# Reshaping a minibinder against a DUF2470 protein

The target is a DUF2470 domain-containing protein from Micrococcales, possibly just one domain of it.

Target sequence: MFEPPDDVVAFIADYMNETHQDALAEIAVAHGASARSARIVGMSGAVLTLAVIDAGGARQDVDIPWPAPLSAREDIRRHLQEMQEEARFGRS

Starting 64-residue minibinder: MARRRSRRELVEELARELERENGGDPDGLSIREYAELFPPEEDSEDFYDKLFRILLRFRARARR

The target's site is mostly helical. It combines nonpolar and aromatic side chains (F11, I12, Y15, M16, L80) with acidic D14 and E18, basic R73 and R77, and polar H20 and Q81. Every structure and outcome here is computed; nothing is measured.

Each step alters the template, the best design so far. Substitutions always refer to the binder, and their contact partners to the target.

## Step 1: G28P/Y34F/L37I

What follows from G28P in a loop with Y34F/L37I in helix 2?

Result: Predicted binding is about unchanged, and the template stays. Binder Y34 rests against I12, Y15 and R77, and binder L37 against R77 and Q81. The variant cannot be placed reliably, so contacts do not explain the tie.

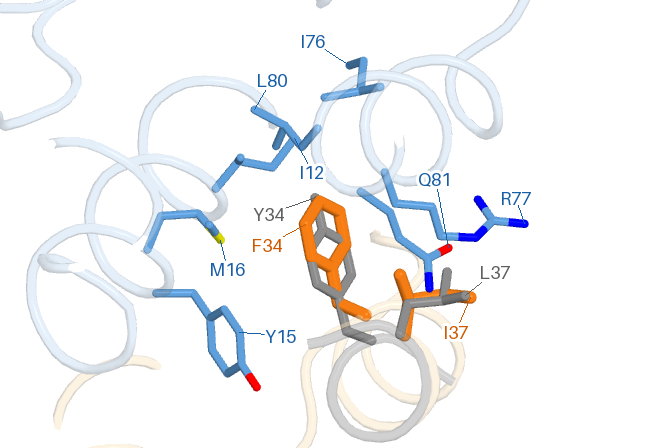
Y34F/L37I near target Y15, R77 and Q81, with old side chains gray, new ones orange and target residues blue. In every panel, a dashed line is a polar contact in that particular model; the text goes by what most predictions agree on, which may be fewer bonds.

## Step 2: L29V/Y34W/A35L

How does loop substitution L29V fare with Y34W/A35L in helix 2?

Result: The calculation strongly favors this variant, which becomes the template. W34 keeps tyrosine's partners, adds F11, M16 and L80, and makes a backbone hydrogen bond with Y15. V29 gains F11, while L35 only grazes Y15. The larger indole ring plausibly fills the nonpolar surface better, though its contribution is not isolated.

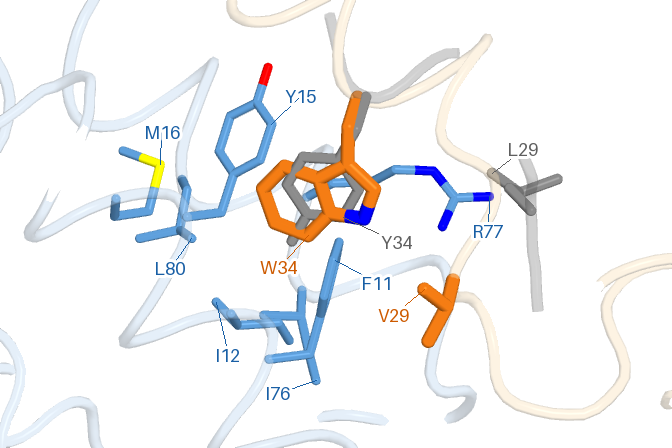
Y34W/L29V with target F11, Y15, M16 and L80.

## Step 3: P26V/W34Y/I54L

What if W34Y restores tyrosine, alongside loop P26V and helix 3 I54L?

Result: Predicted binding is much weaker, with no dependable pose. In the template, P26 has a backbone hydrogen bond with R73, and I54 meets F11, D14 and E18. Disturbing either could matter, but losing tryptophan's broad coverage is a likely cause.

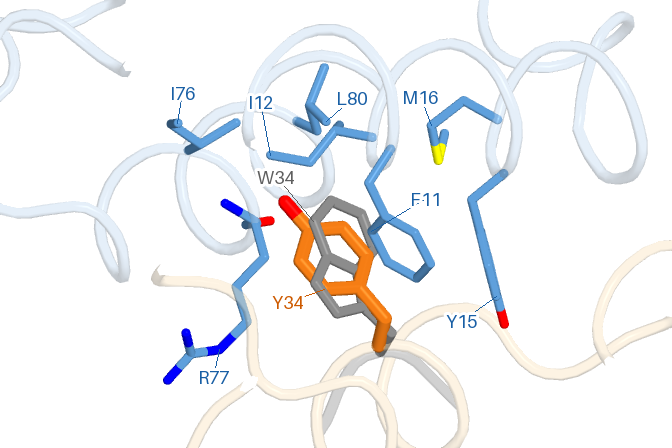
W34Y among target F11, Y15, M16 and R77.

## Step 4: D27Y/E33K/F38A

Do loop substitutions D27Y/F38A help when helix 2 carries E33K?

Result: They are expected to hurt greatly, and the binder's placement becomes uncertain. Lysine puts a positive charge where E33 pairs with target R77. Alanine removes the F38 ring from Y15, M16, H20, L80 and Q81. Either could explain the decline.

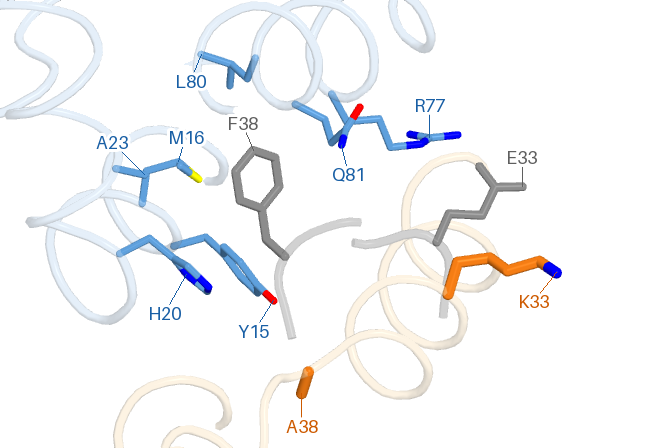
F38A/E33K laid onto the template's pose, near target M16, H20 and R77.

## Step 5: L18I/L37I/F47Y

What does L18I/L37I/F47Y, one substitution per helix, do?

Result: The calculation disfavors it. Binder position 18 still has no lasting target contact, I37 retains R77 and Q81, and Y47 keeps T19 while adding a hydrogen bond to Y15. These contacts do not explain the loss.

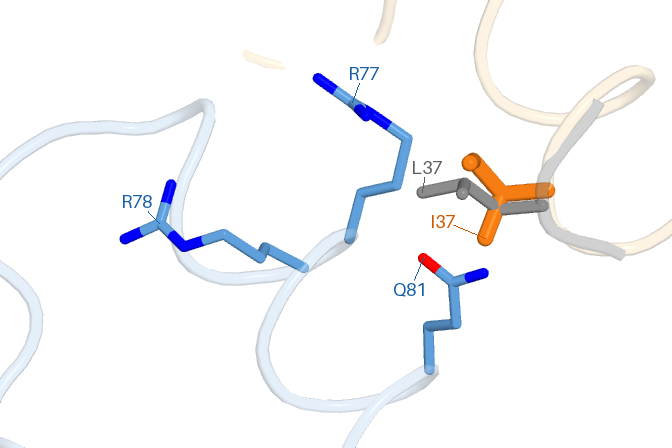
L37I beside target R77, R78 and Q81.

## Step 6: W34E/I54Y/R57K

How does W34E in helix 2 combine with I54Y/R57K in helix 3?

Result: Much weaker binding is predicted, without a trustworthy pose. Glutamate brings charge to the largely nonpolar patch that W34 covers, where shedding water is probably costly. Binder R57's salt bridges with D14 and E18 may also suffer.

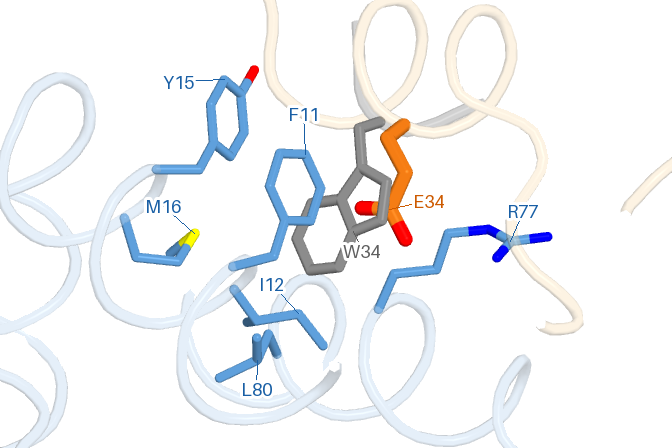
W34E facing target F11, I12, M16 and L80.

## Step 7: D27A/L35Y/F38S

What happens with D27A/F38S in the loops and L35Y in helix 2?

Result: This set is strongly disfavored by the calculation. Small, polar S38 merely brushes Y15 and H20, and neighboring binder W34 loses M16, suggesting that the nonpolar core loosens. A27 removes a like-charge approach to D7 but also a salt bridge with R73. Y35 finds no stable partner.

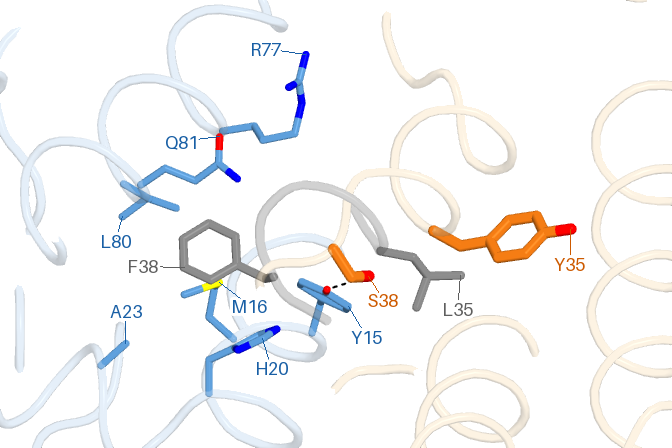
F38S/L35Y near target Y15, M16 and H20.

## Step 8: L37F/L51V/F58Y

What comes of L37F in helix 2 plus L51V/F58Y in helix 3?

Result: Predicted binding is stronger, making this the template. F37 keeps R77 and Q81, Y58 keeps D7 and F11, and the shorter V51 only skims Y15. Elsewhere, binder G28 gains a backbone hydrogen bond with R73, V29 reaches V8, and D27 no longer crowds D7. The benefit may come from this overall resettling.

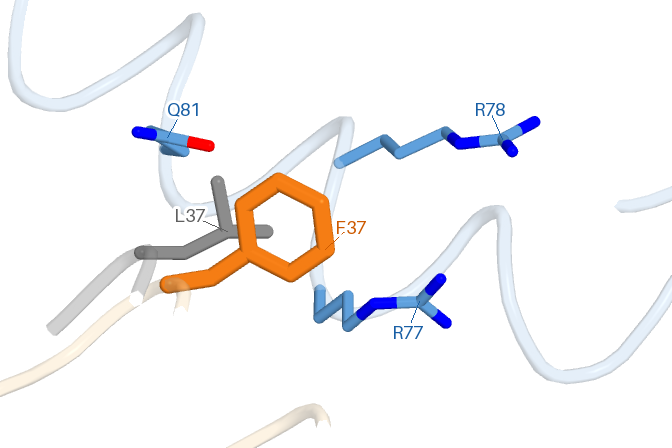
L37F beside target R77, R78 and Q81.

## Step 9: E33Y/L55N/Y58R

Is E33Y in helix 2 with L55N/Y58R in helix 3 favored?

Result: The calculation heavily disfavors it and settles on no reliable pose. Tyrosine cannot reproduce E33's salt bridge with R77, and arginine replaces the ring lying against D7 and F11. Binder L55 hardly meets the target, though a polar replacement might unsettle the fold.

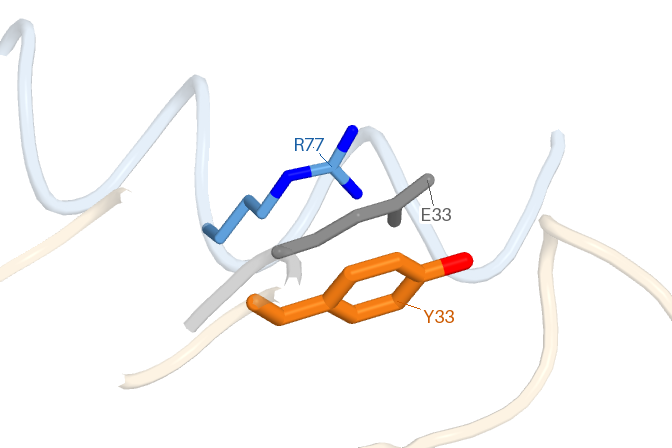
E33Y laid onto the template's pose beside target R77.

## Step 10: F38L/L55H/R57K

How does F38L in the loop fare with L55H/R57K in helix 3?

Result: Predicted binding weakens sharply. L38 retains H20, R77 and Q81 but gives up M16 and L80, suggesting that hydrophobicity without the ring's reach is insufficient. K57 pairs with D14 but loses E18, and H55 makes no lasting contact.

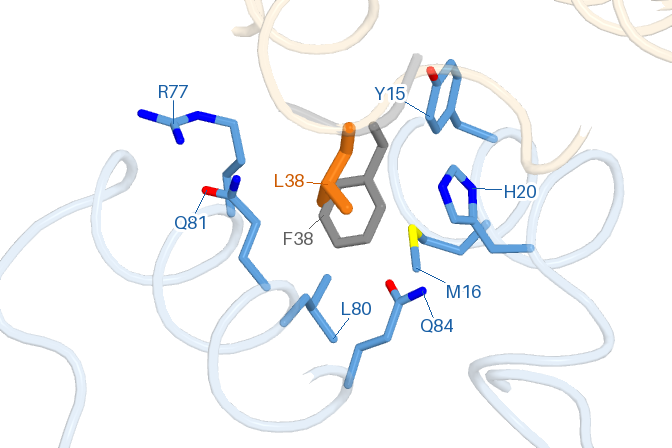
F38L among target M16, H20, R77 and L80.

## Step 11: E33D/I54V/Y58G

What does shortening helical side chains through E33D/I54V/Y58G do?

Result: It is expected to hurt. D33 keeps its charge but loses the salt bridge with R77, apparently for lack of reach. G58 abandons D7 and F11, and glycine may also destabilize the helix. V54 preserves isoleucine's partners and adds Y15.

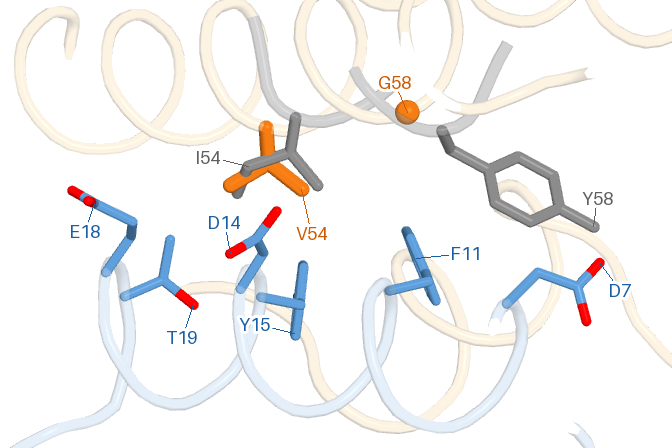
I54V/Y58G opposite target D7, F11, D14 and Y15.

## Step 12: D27N/F37V/F38N

What is the effect of loop asparagines D27N/F38N with F37V in helix 2?

Result: Weaker binding is predicted. N38 retains a backbone hydrogen bond with Y15 but loses phenylalanine's packing, and V37 lets go of Q81. N27, like the aspartate, touches the target only lightly, so the missing rings seem the likelier cause.

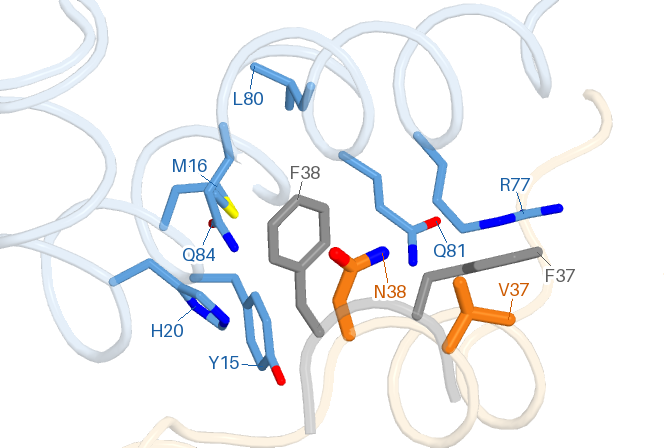
F38N/F37V near target Y15, R77 and Q81.

## Step 13: F38V/R57E/R61D

What if loop substitution F38V accompanies R57E/R61D in helix 3?

Result: The combination is expected to hurt badly, and no clear pose emerges. The template's arginines both pair with D14, and R57 also with E18, so acids here probably repel that edge. Valine also offers much less surface than F38.

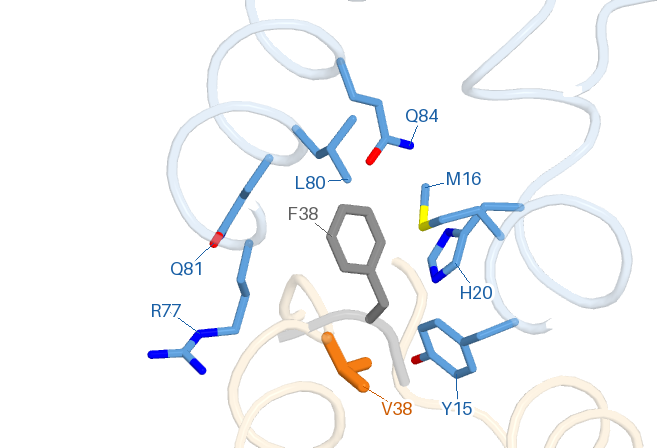
F38V facing target M16, H20 and L80.

## Step 14: R57Q/Y58R/R64Y

How does the binder respond to R57Q/Y58R/R64Y near its C terminus?

Result: Predicted binding is far weaker. Neutral Q57 loses the salt bridges with D14 and E18. The new arginine at 58 does not take them over, and keeps F11 but loses D7. Y64 has no steady partner. Charge placement appears to matter.

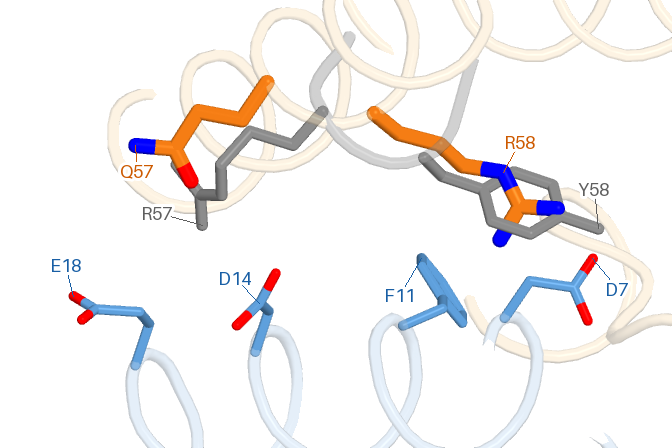
Y58R/R57Q with target D7, F11, D14 and E18.

## Step 15: D27N/V29I/W34F

Where do loop substitutions D27N/V29I and helix 2 W34F lead?

Result: The variant is disfavored by the calculation. F34 covers the same target residues as tryptophan but lacks the backbone hydrogen bond with Y15, while I29 keeps F11 and loses V8. Tryptophan's size or its ring NH may matter, but neither is tested alone.

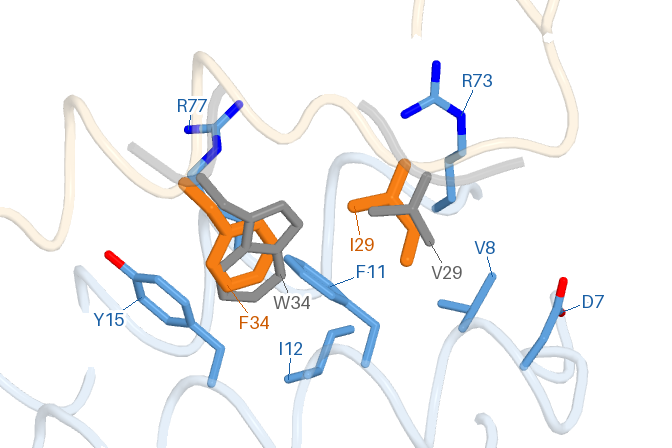
W34F/V29I near target V8, F11 and Y15.

## Step 16: D27N/I31P/F47Y

What about loop D27N, helix 2 I31P and helix 3 F47Y together?

Result: Predicted binding is much stronger, and this becomes the template. Y47 keeps T19 and both leans on and hydrogen-bonds to Y15. P31 gives up isoleucine's contact with F11, and N27 remains peripheral. New backbone hydrogen bonds link binder D25 to R73 and binder F37 to Q81.

Proline may steady the nearby loop, but that is an inference. D27N and F47Y also occur in disfavored variants, so no single substitution earns the credit.

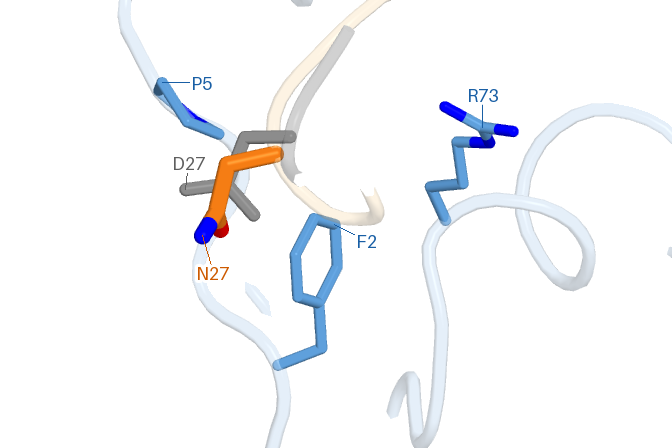
D27N beside target F2, P5 and R73.

## The resulting design

The best design combines L29V/Y34W/A35L, L37F/L51V/F58Y and D27N/I31P/F47Y. Its interface is confidently modelled, and its predicted binding is far stronger than the starting design's.

Final sequence: MARRRSRRELVEELARELERENGGDPNGVSPREWLEFFPPEEDSEDYYDKVFRILLRYRARARR

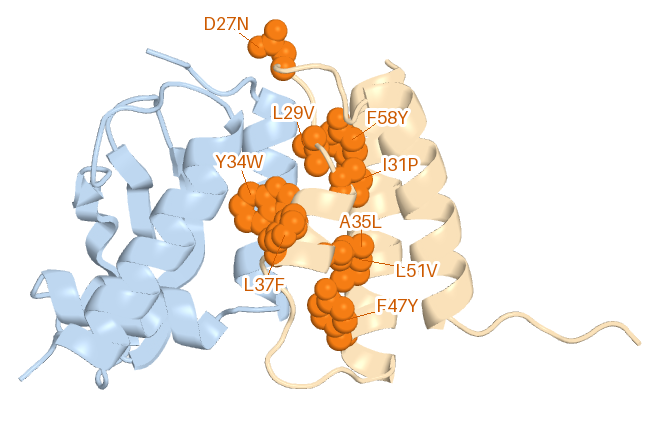
The final complex, target pale blue and binder pale orange, with side chains that differ from the start as orange spheres.

## What this target wants from a binder

The predictions favor large aromatics at binder positions 34 and 38. Tryptophan at 34 spans target F11, I12, Y15, M16 and L80, while phenylalanine at 38 covers M16, H20, L80 and Q81. Around them, binder V29, I54 and Y58 meet target F11, binder F37 lies along R77, and binder Y47 offers Y15 a hydrogen bond.

At the edges, they favor long, complementary charges: glutamate at 33 for target R77, and arginines at 57 and 61 for the acidic patch around D14. The loop before helix 2 presents its backbone to target R73.

Since substitutions always come in groups, individual preferences remain inferred. The calculation disfavors sets that shrink either central aromatic or make it polar, shorten or replace the glutamate at 33, remove the arginine at 57, or strip the ring from 58.